How does an antibody grip a surface that mixes positive charge, negative charge and exposed hydrocarbon? This site on KhpA, an RNA-binding protein from Borreliella burgdorferi, has arginines along a loop and helix, acidic groups nearby and isoleucines in between. Covering hydrocarbon generally pays, but covering a charge costs energy unless a partner replaces its water.

The target sequence: MKEYGNEIELIEFIVKSLVDKEDEVKLNVIEGEKSTILELRVSQSDVGKIIGRRGRIARAIRTLLGACAAKTNRRVQLEILD

The starting antibody Fv: VH: QVQLQESGPGLVKPSETLSLTCTVSGFSVEGYLLHWVRQAPGKGLEWLGVIFGDGYTNYNTPFTSRLTISVDTSKNQFSLKLSSVTAADTAVYYCARSATSYFDHWGQGTLVTVSS VL: EIVLTQSPDFQSVTPKEKVTITCRASQSVDESLHWYQQKPDQSPKLLIKHAFILESGIPSRFSGSGSGTDFTLTINSLEAEDAATYYCQQTESETYTFGQGTKLEIK

Computed backbone of the complex, before any changes:
């Protein structure tokens, strides 16, 4: 998880700022061959807050992850679990 | 328990509008992406489109002129309308949900037959 | 449009054998490829997400592998209840697509 330490902390901070149940926020990193899957677990009532209107928040998070991962030549994909 | 259930007429005449409703329980339609998929008899799955609770939609290219997906948050439902149907639109229609990508829950499906 | 081509279309198999189903994408989908099982007269059920992650509640005899354009679903020791049609799905593009399906029957 060395390469993703800053990204993980950034995303965790953003998500905790958006949800009601901060203590239920959990991030798990799963490595694939060409990409990394960032599993974000939140309470079911908070899922919509992370997706945001018209998917804007989820897309913004993915854009930031893409920019942060550009140097590693690996794609980070965000998955939201409840 | 998360559940999705399709409902609507099983028979539609050619050139008319196919209309279906998916009733959802165990989660709010506002919080998830909501999809329609169909399967012609003996054939594979075909993705039709998606809606998010704020009204955002994205439709598969062949359907952009005929398909409307809508959401009714007060009833916890979302709907499909497919206009100008032909026999080629005969299929089992499924509603499904996703948080971001893959479909984690599906309705039972409902057969719609287009017949004169 | 990203086309997914599965192989084989149909396979008749003996219980306890290893079964391998492939899915080939017309362009790279990285790991945004998912597998579903559909039993007769039932809706699809998610098996594998992101090419290699087993969905909760799915038996460990199922596994997935691959990335980019070539993907494999493996059933390590087939059971009678695994008779079904299997579909791959890509979610890399804005327009989602499914493979044509692979039907497994038990001898």
């Amino acid at each position: 998880m060395k390469e993703y330490g800053n990204e993980i902390e950034l995303i965790e901070f953003i998500v905790k700022s958006l949800v009601d149940k901060e203590d239920e926020v959990k991030l798990n990193v799963i490595e694939g061959e060409k990409s990394t899957i960032l599993e974000l677990r939140v309470s079911q009532s908070d899922v919509g807050k992370i997706i945001g209107r018209r998917g804007r928040i989820a897309r913004a998070i993915r854009t930031l992850l893409g920019a942060c991962a550009a140097k590693t030549n690996r794609r980070v994909q965000l998955e939201i679990l409840d | 328990q998360v559940q999705l259930q399709e409902s609507g007429p099983g028979l539609v005449k050619p050139s008319e509008t196919l209309s279906l409703t998916c009733t959802v329980s165990g989660f709010s339609v506002e919080g998830y992406l909501l999809h329609w998929v169909r399967q012609a008899p003996g054939k594979g799955l075909e993705w039709l489109g998606v809606i998010f609770g704020d009204g955002y939609t994205n439709y598969n290219t062949p359907f952009t002129s005929r398909l409307t997906i809508s959401v009714d948050t007060s009833k916890n439902q979302f709907s499909l309308k497919l206009s100008s149907v032909t026999a080629a639109d005969t299929a089992v229609y499924y509603c499904a949900r996703s948080a971001t990508s893959y479909f984690d829950h599906w309705g039972q499906g409902t057969l719609v037959t287009v017949s004169s | 449009e990203i086309v997914l081509t599965q192989s084989p279309d149909f396979q008749s198999v003996t219980p306890k054998e290893k079964v391998t189903i492939t899915c080939r994408a017309s362009q790279s989908v990285d790991e945004s490829l998912h597998w579903y099982q559909q039993k007769p007269d039932q809706s699809p059920k998610l098996l594998i997400k992101h090419a290699f992650i087993l969905e909760s509640g799915i038996p460990s005899r199922f596994s997935g592998s691959g990335s980019g354009t070539d993907f494999t679903l493996t059933i390590n020791s087939l059971e009678a209840e695994d008779a079904a049609t299997y579909y791959c799905q890509q979610t890399e593009s804005e327009t989602y697509t499914f493979g044509q399906g692979t039907k497994l029957e038990i001898k």

Every structure here, and every gain, loss or tie, is a computational estimate rather than a measurement. Binder residues carry a VH or VL label, and unlabelled residues are the target's. Numbering runs sequentially along each chain.

The first mutant changes VH phenylalanine 52 to tyrosine, VH serine 101 to aspartate, VL serine 32 to asparagine and VL phenylalanine 52 to tryptophan, and is expected to strengthen the complex. The antibody shifts, and the larger VL Trp52 lies against Ser35, Ile37 and Arg75. The ring at VH 52 moves from Ile51 to Arg54, while both serines' hydrogen bonds disappear. No single change can claim the credit, and all four enter the running best.

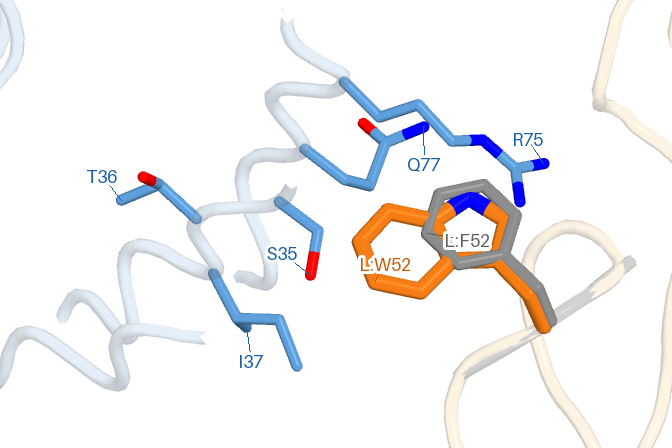
VL phenylalanine 52 to tryptophan near Ser35, Ile37 and Arg75, with the old binder overlaid on the new pose: old side chain gray, new orange, target blue. The close-ups each come from a single predicted structure, whose polar contacts are dashed; a bond that most other predictions lack is treated as absent in the text.

With VL glutamate 31 to leucine and VL isoleucine 53 to threonine, predicted binding is greatly diminished. Leucine cannot keep the glutamate's salt bridge to Arg75, and threonine offers less hydrocarbon to Ile37, Gln77 and Glu79. Either loss could matter, but no reliable pose emerges to check.

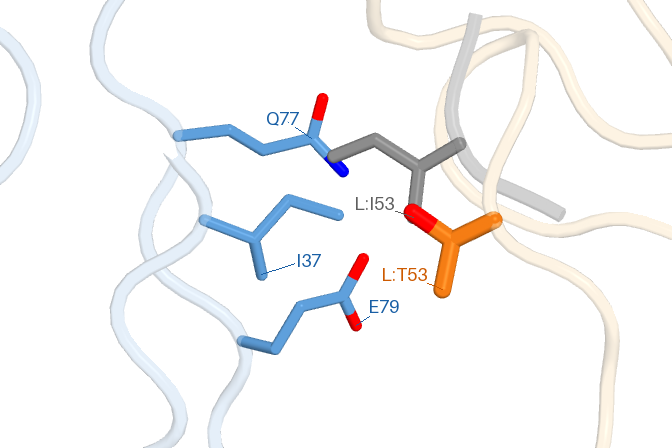
VL isoleucine 53 to threonine, with Ile37, Gln77 and Glu79.

For VH glycine 31 to tyrosine plus VL tryptophan 52 to phenylalanine, computed affinity declines sharply. The glycine only grazed the target, whereas the tryptophan covered Ser35, Ile37 and Arg75. Shrinking that ring is a plausible cause, though this mutant's placement is also uncertain.

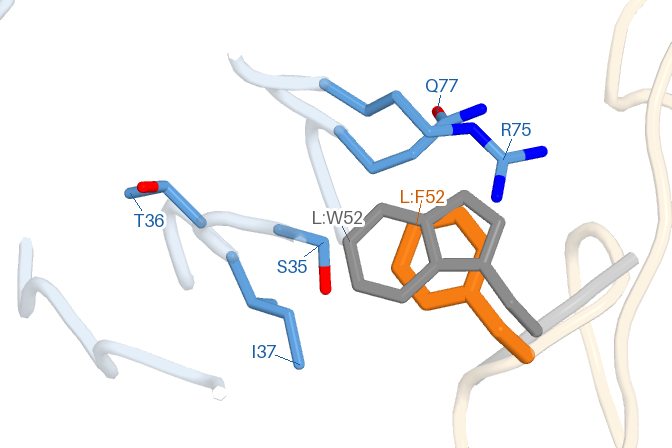
VL tryptophan 52 to phenylalanine, with Ser35, Ile37 and Arg75.

Change VH alanine 99 to leucine and VH aspartate 101 to glutamate, and the prediction is slightly improved relative to the running best. Alanine touched Ile80; leucine also reaches Val47, Leu81 and Asp82. Aspartate merely brushed Arg62, while glutamate, one carbon longer, forms a salt bridge with Arg59. Extra reach seems useful, and both changes stay.

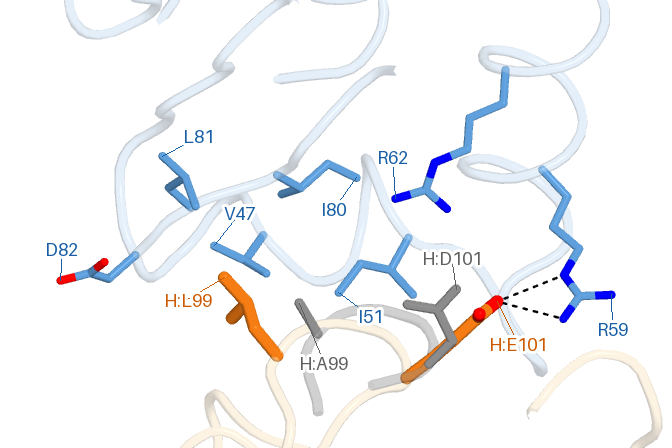
VH alanine 99 to leucine and VH aspartate 101 to glutamate, with Val47, Arg59 and Ile80.

Changing VL histidine 50 to tyrosine and VL glutamate 94 to glutamine is expected to leave binding about the same. Tyrosine trades a hydrogen bond with Glu79 for one with Arg62. Glutamine gives up a salt bridge to Arg54, while VL Lys49 gains one to Glu79. The exchanges may cancel, and neither change is kept.

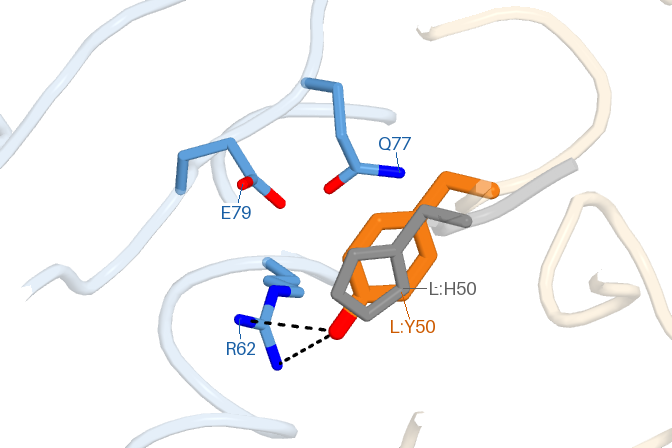
VL histidine 50 to tyrosine, with Arg62, Gln77 and Glu79.

In the VH glutamate 101 to glycine mutant, modelled binding is greatly diminished. The Arg59 salt bridge vanishes, the antibody shifts and VH Leu99 leaves Ile80. This lone change suggests that the glutamate anchors its loop, although glycine's flexibility may add to the damage.

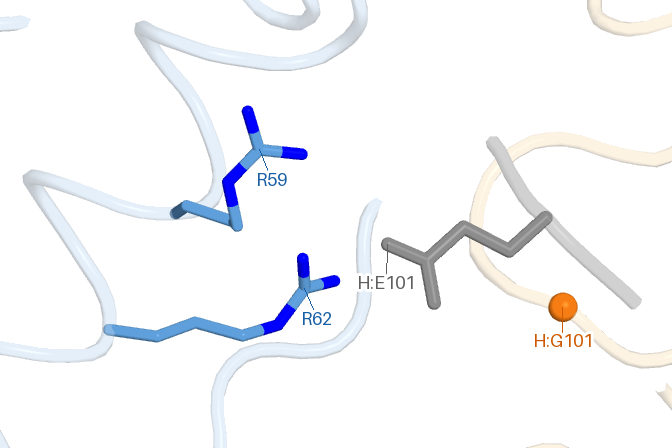
VH glutamate 101 to glycine, with Arg59 and Arg62.

For VH glycine 53 to asparagine, predicted affinity improves slightly. Glycine had no lasting contact, asparagine just skims Gly48 and Ile51, and VH Thr100 loses touch with Ile51. These contacts do not explain the gain, but the change joins the running best.

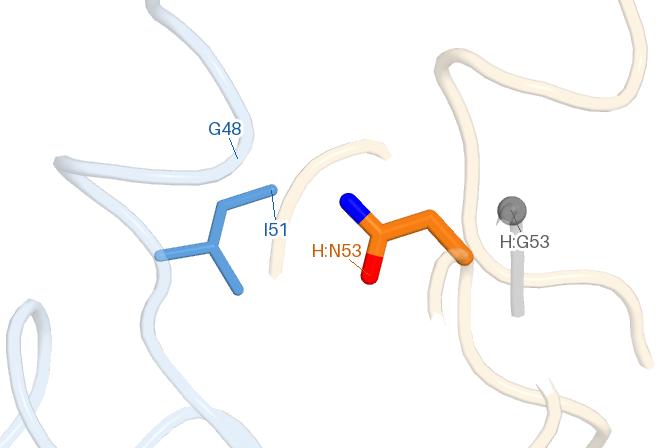
VH glycine 53 to asparagine, with Gly48 and Ile51.

Change VH glycine 31 to tryptophan and VL histidine 50 to glutamate, and computed binding is weaker than the running best. Tryptophan meets Gln44 and Ser45, and glutamate pairs with Arg62. However, Glu79 loses its hydrogen bonds from both the histidine and VH Tyr102. Placing an acid near Glu79 may cost more than the new salt bridge earns.

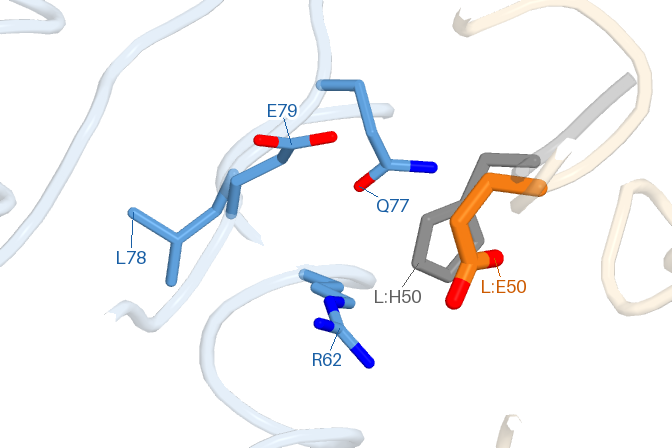
VL histidine 50 to glutamate, with Arg62, Gln77 and Glu79.

VH glycine 31 to asparagine is expected to leave binding essentially unchanged. Asparagine rests against Gln44, which glycine only brushed. That contact apparently adds little, and glycine stays.

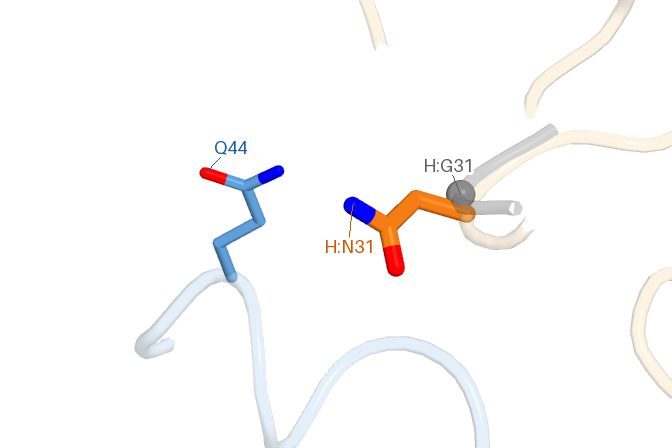
VH glycine 31 to asparagine, with Gln44.

With VL glutamate 31 to isoleucine and VL threonine 91 to glutamine, predicted binding is diminished. Isoleucine touches Ser35 and Gln77 but cannot keep the glutamate's hydrogen bond to Gln77. Arg59 loses both its hydrogen bond to the VL 91 backbone and its salt bridge to VH Glu101. New packing seems a poor substitute for these polar links.

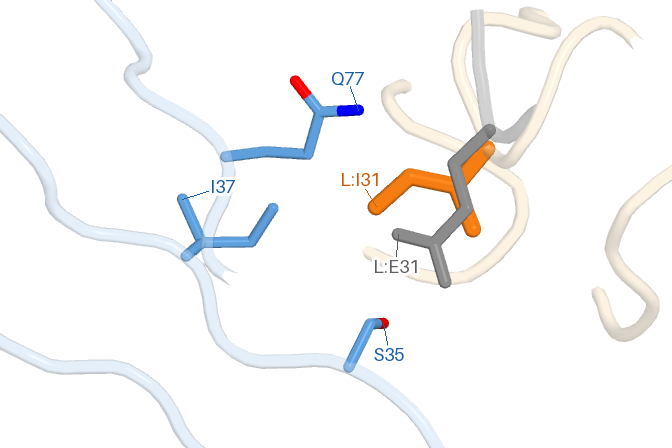
VL glutamate 31 to isoleucine, with Ser35, Ile37 and Gln77, the old binder overlaid on the new pose.

For VH glycine 31 to tyrosine alone, computed affinity holds steady. The ring settles against Gln44 without evident benefit and is not kept. This points to VL tryptophan 52 to phenylalanine as the likelier culprit in the earlier pairing, though the running best has changed since.

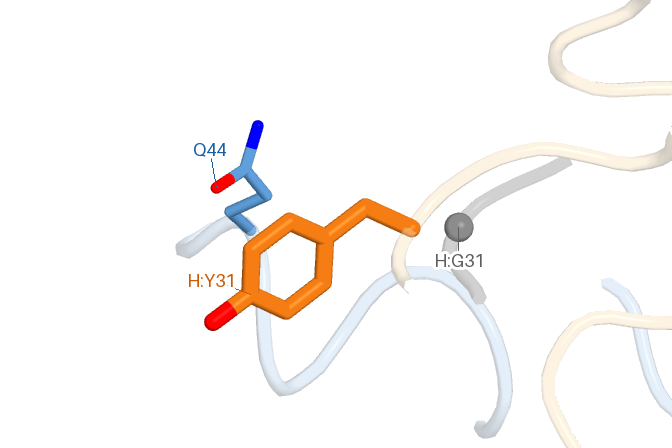
VH glycine 31 to tyrosine, with Gln44.

Change VH threonine 100 to tryptophan and VL isoleucine 53 to serine, and predicted binding falls below the running best. Threonine touched Ile80; tryptophan adds Ile51, Ala58, Arg59 and Arg62. Yet VH Leu99 loses Ile80, VH Asp54 loses its Arg53 salt bridge, and serine scarcely reaches the strands that isoleucine covered. Crowding, lost strand packing or both could be responsible.

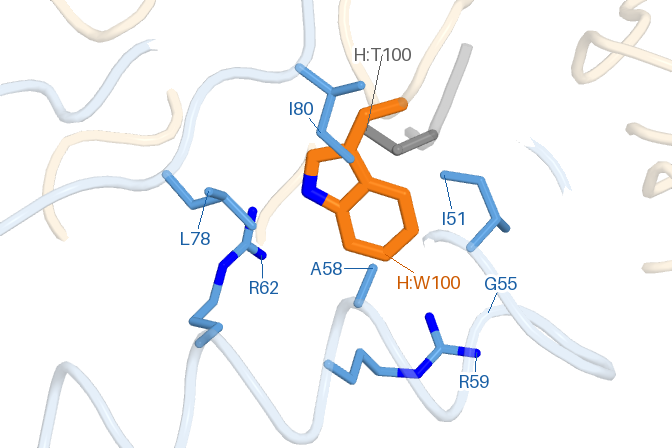
VH threonine 100 to tryptophan, with Ile51, Ala58, Arg59, Arg62 and Ile80.

Changing VH glutamate 101 to tryptophan and VL tryptophan 52 to asparagine is expected to weaken the complex. In the running best, the glutamate pairs with Arg59 and Arg62; tryptophan lies against them without balancing their charge. Asparagine replaces broad strand coverage with a hydrogen bond to Ser35. The antibody also shifts, separating VH Arg97 from Asp82, so blame is hard to divide.

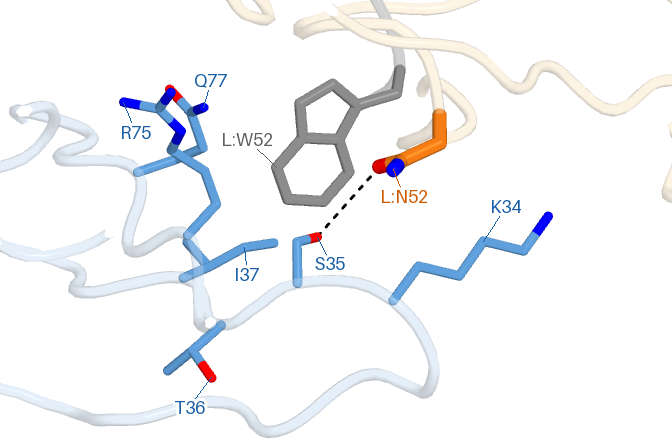
VL tryptophan 52 to asparagine, with Ser35, Ile37, Arg75 and Gln77.

With VH leucine 33 to phenylalanine and VH threonine 100 to valine, modelled binding is slightly enhanced. Leucine hardly reached Ile51, whereas phenylalanine covers Ile51, Arg54 and Gly55. Valine, threonine's nonpolar lookalike, meets Ala58 instead of Ile80. Nearby, VH Asn53 gains hydrogen bonds to the Gly52 and Arg54 backbone, and VH Asp54 pairs with Arg54. The target loop appears better seated, and both changes stay.

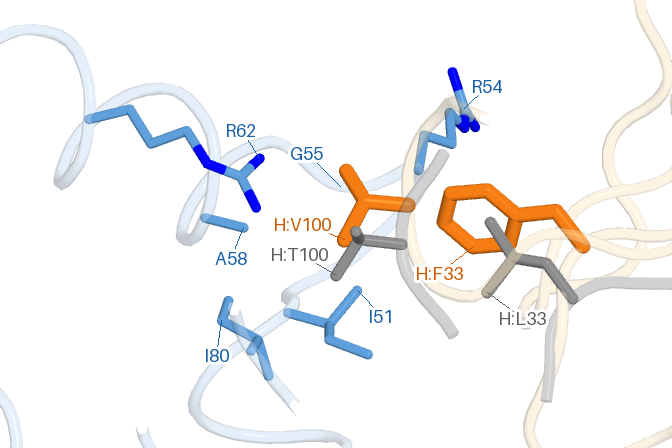
VH leucine 33 to phenylalanine and VH threonine 100 to valine, with Ile51, Arg54, Gly55 and Ala58.

For VH asparagine 53 to tryptophan plus VL tryptophan 52 to methionine, predicted affinity declines steeply. The asparagine's hydrogen bonds disappear, and its bulky replacement finds no stable partner. Methionine keeps Ser35 and Gln77 but lets go of Ile37 and Arg75. Losses at both the loop and the strands may contribute.

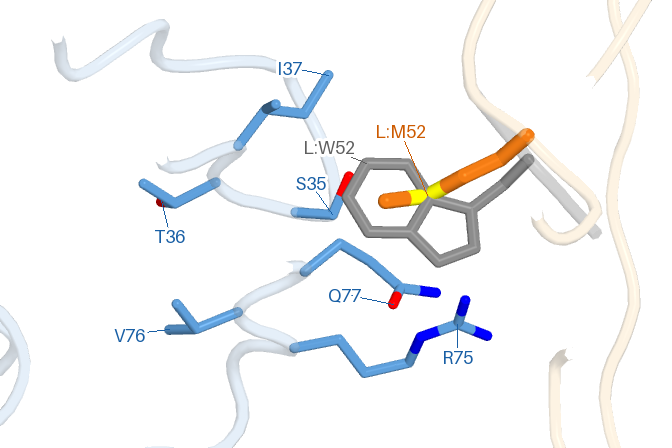
VL tryptophan 52 to methionine, with Ser35, Ile37, Arg75 and Gln77.

The best design overall therefore carries VH Phe33, VH Tyr52, VH Asn53, VH Leu99, VH Val100, VH Glu101, VL Asn32 and VL Trp52. Its interface is confidently modelled, and its predicted binding is far better than the start's.

Its sequence: VH: QVQLQESGPGLVKPSETLSLTCTVSGFSVEGYFLHWVRQAPGKGLEWLGVIYNDGYTNYNTPFTSRLTISVDTSKNQFSLKLSSVTAADTAVYYCARSLVEYFDHWGQGTLVTVSS VL: EIVLTQSPDFQSVTPKEKVTITCRASQSVDENLHWYQQKPDQSPKLLIKHAWILESGIPSRFSGSGSGTDFTLTINSLEAEDAATYYCQQTESETYTFGQGTKLEIK

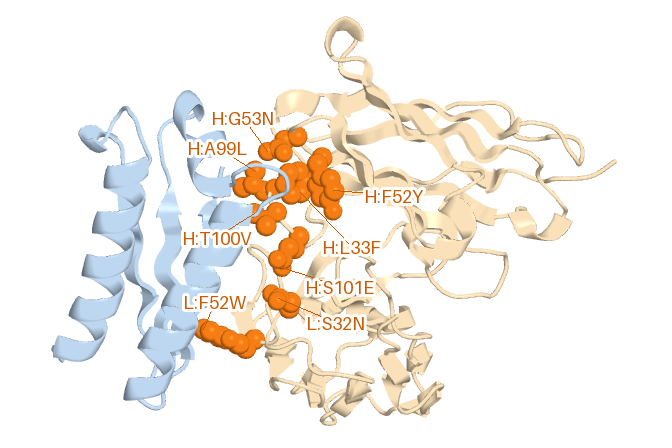
The final complex, target pale blue and binder pale orange, with side chains that differ from the start as orange spheres.

Against this target, the predictions favor giving charges a partner: VH Glu101 for Arg59, VH Asp54 for Arg53 and Arg54, and VH Arg97 for Asp82. They also favor keeping hydrogen bonds, from VL His50 and VH Tyr102 to Glu79, from VL Glu31 to Gln77, and from VH Asn53 to the target loop's backbone.

For packing, they favor a broad aromatic at VL 52 and a branched hydrophobe at VL 53 over the strands around Ile37. Across Ile51, Ala58 and Ile80, they prefer an aromatic at VH 33 with moderate aliphatic side chains at VH 99 and VH 100. Enlarging VH 31 brings no predicted benefit. The changes to avoid are removing the acid at VH 101 and, on the less certain evidence of combined changes, shrinking VL 52 or VL 53, making VL 31 hydrophobic, placing an acid beside Glu79, or putting tryptophan at VH 53 or VH 100.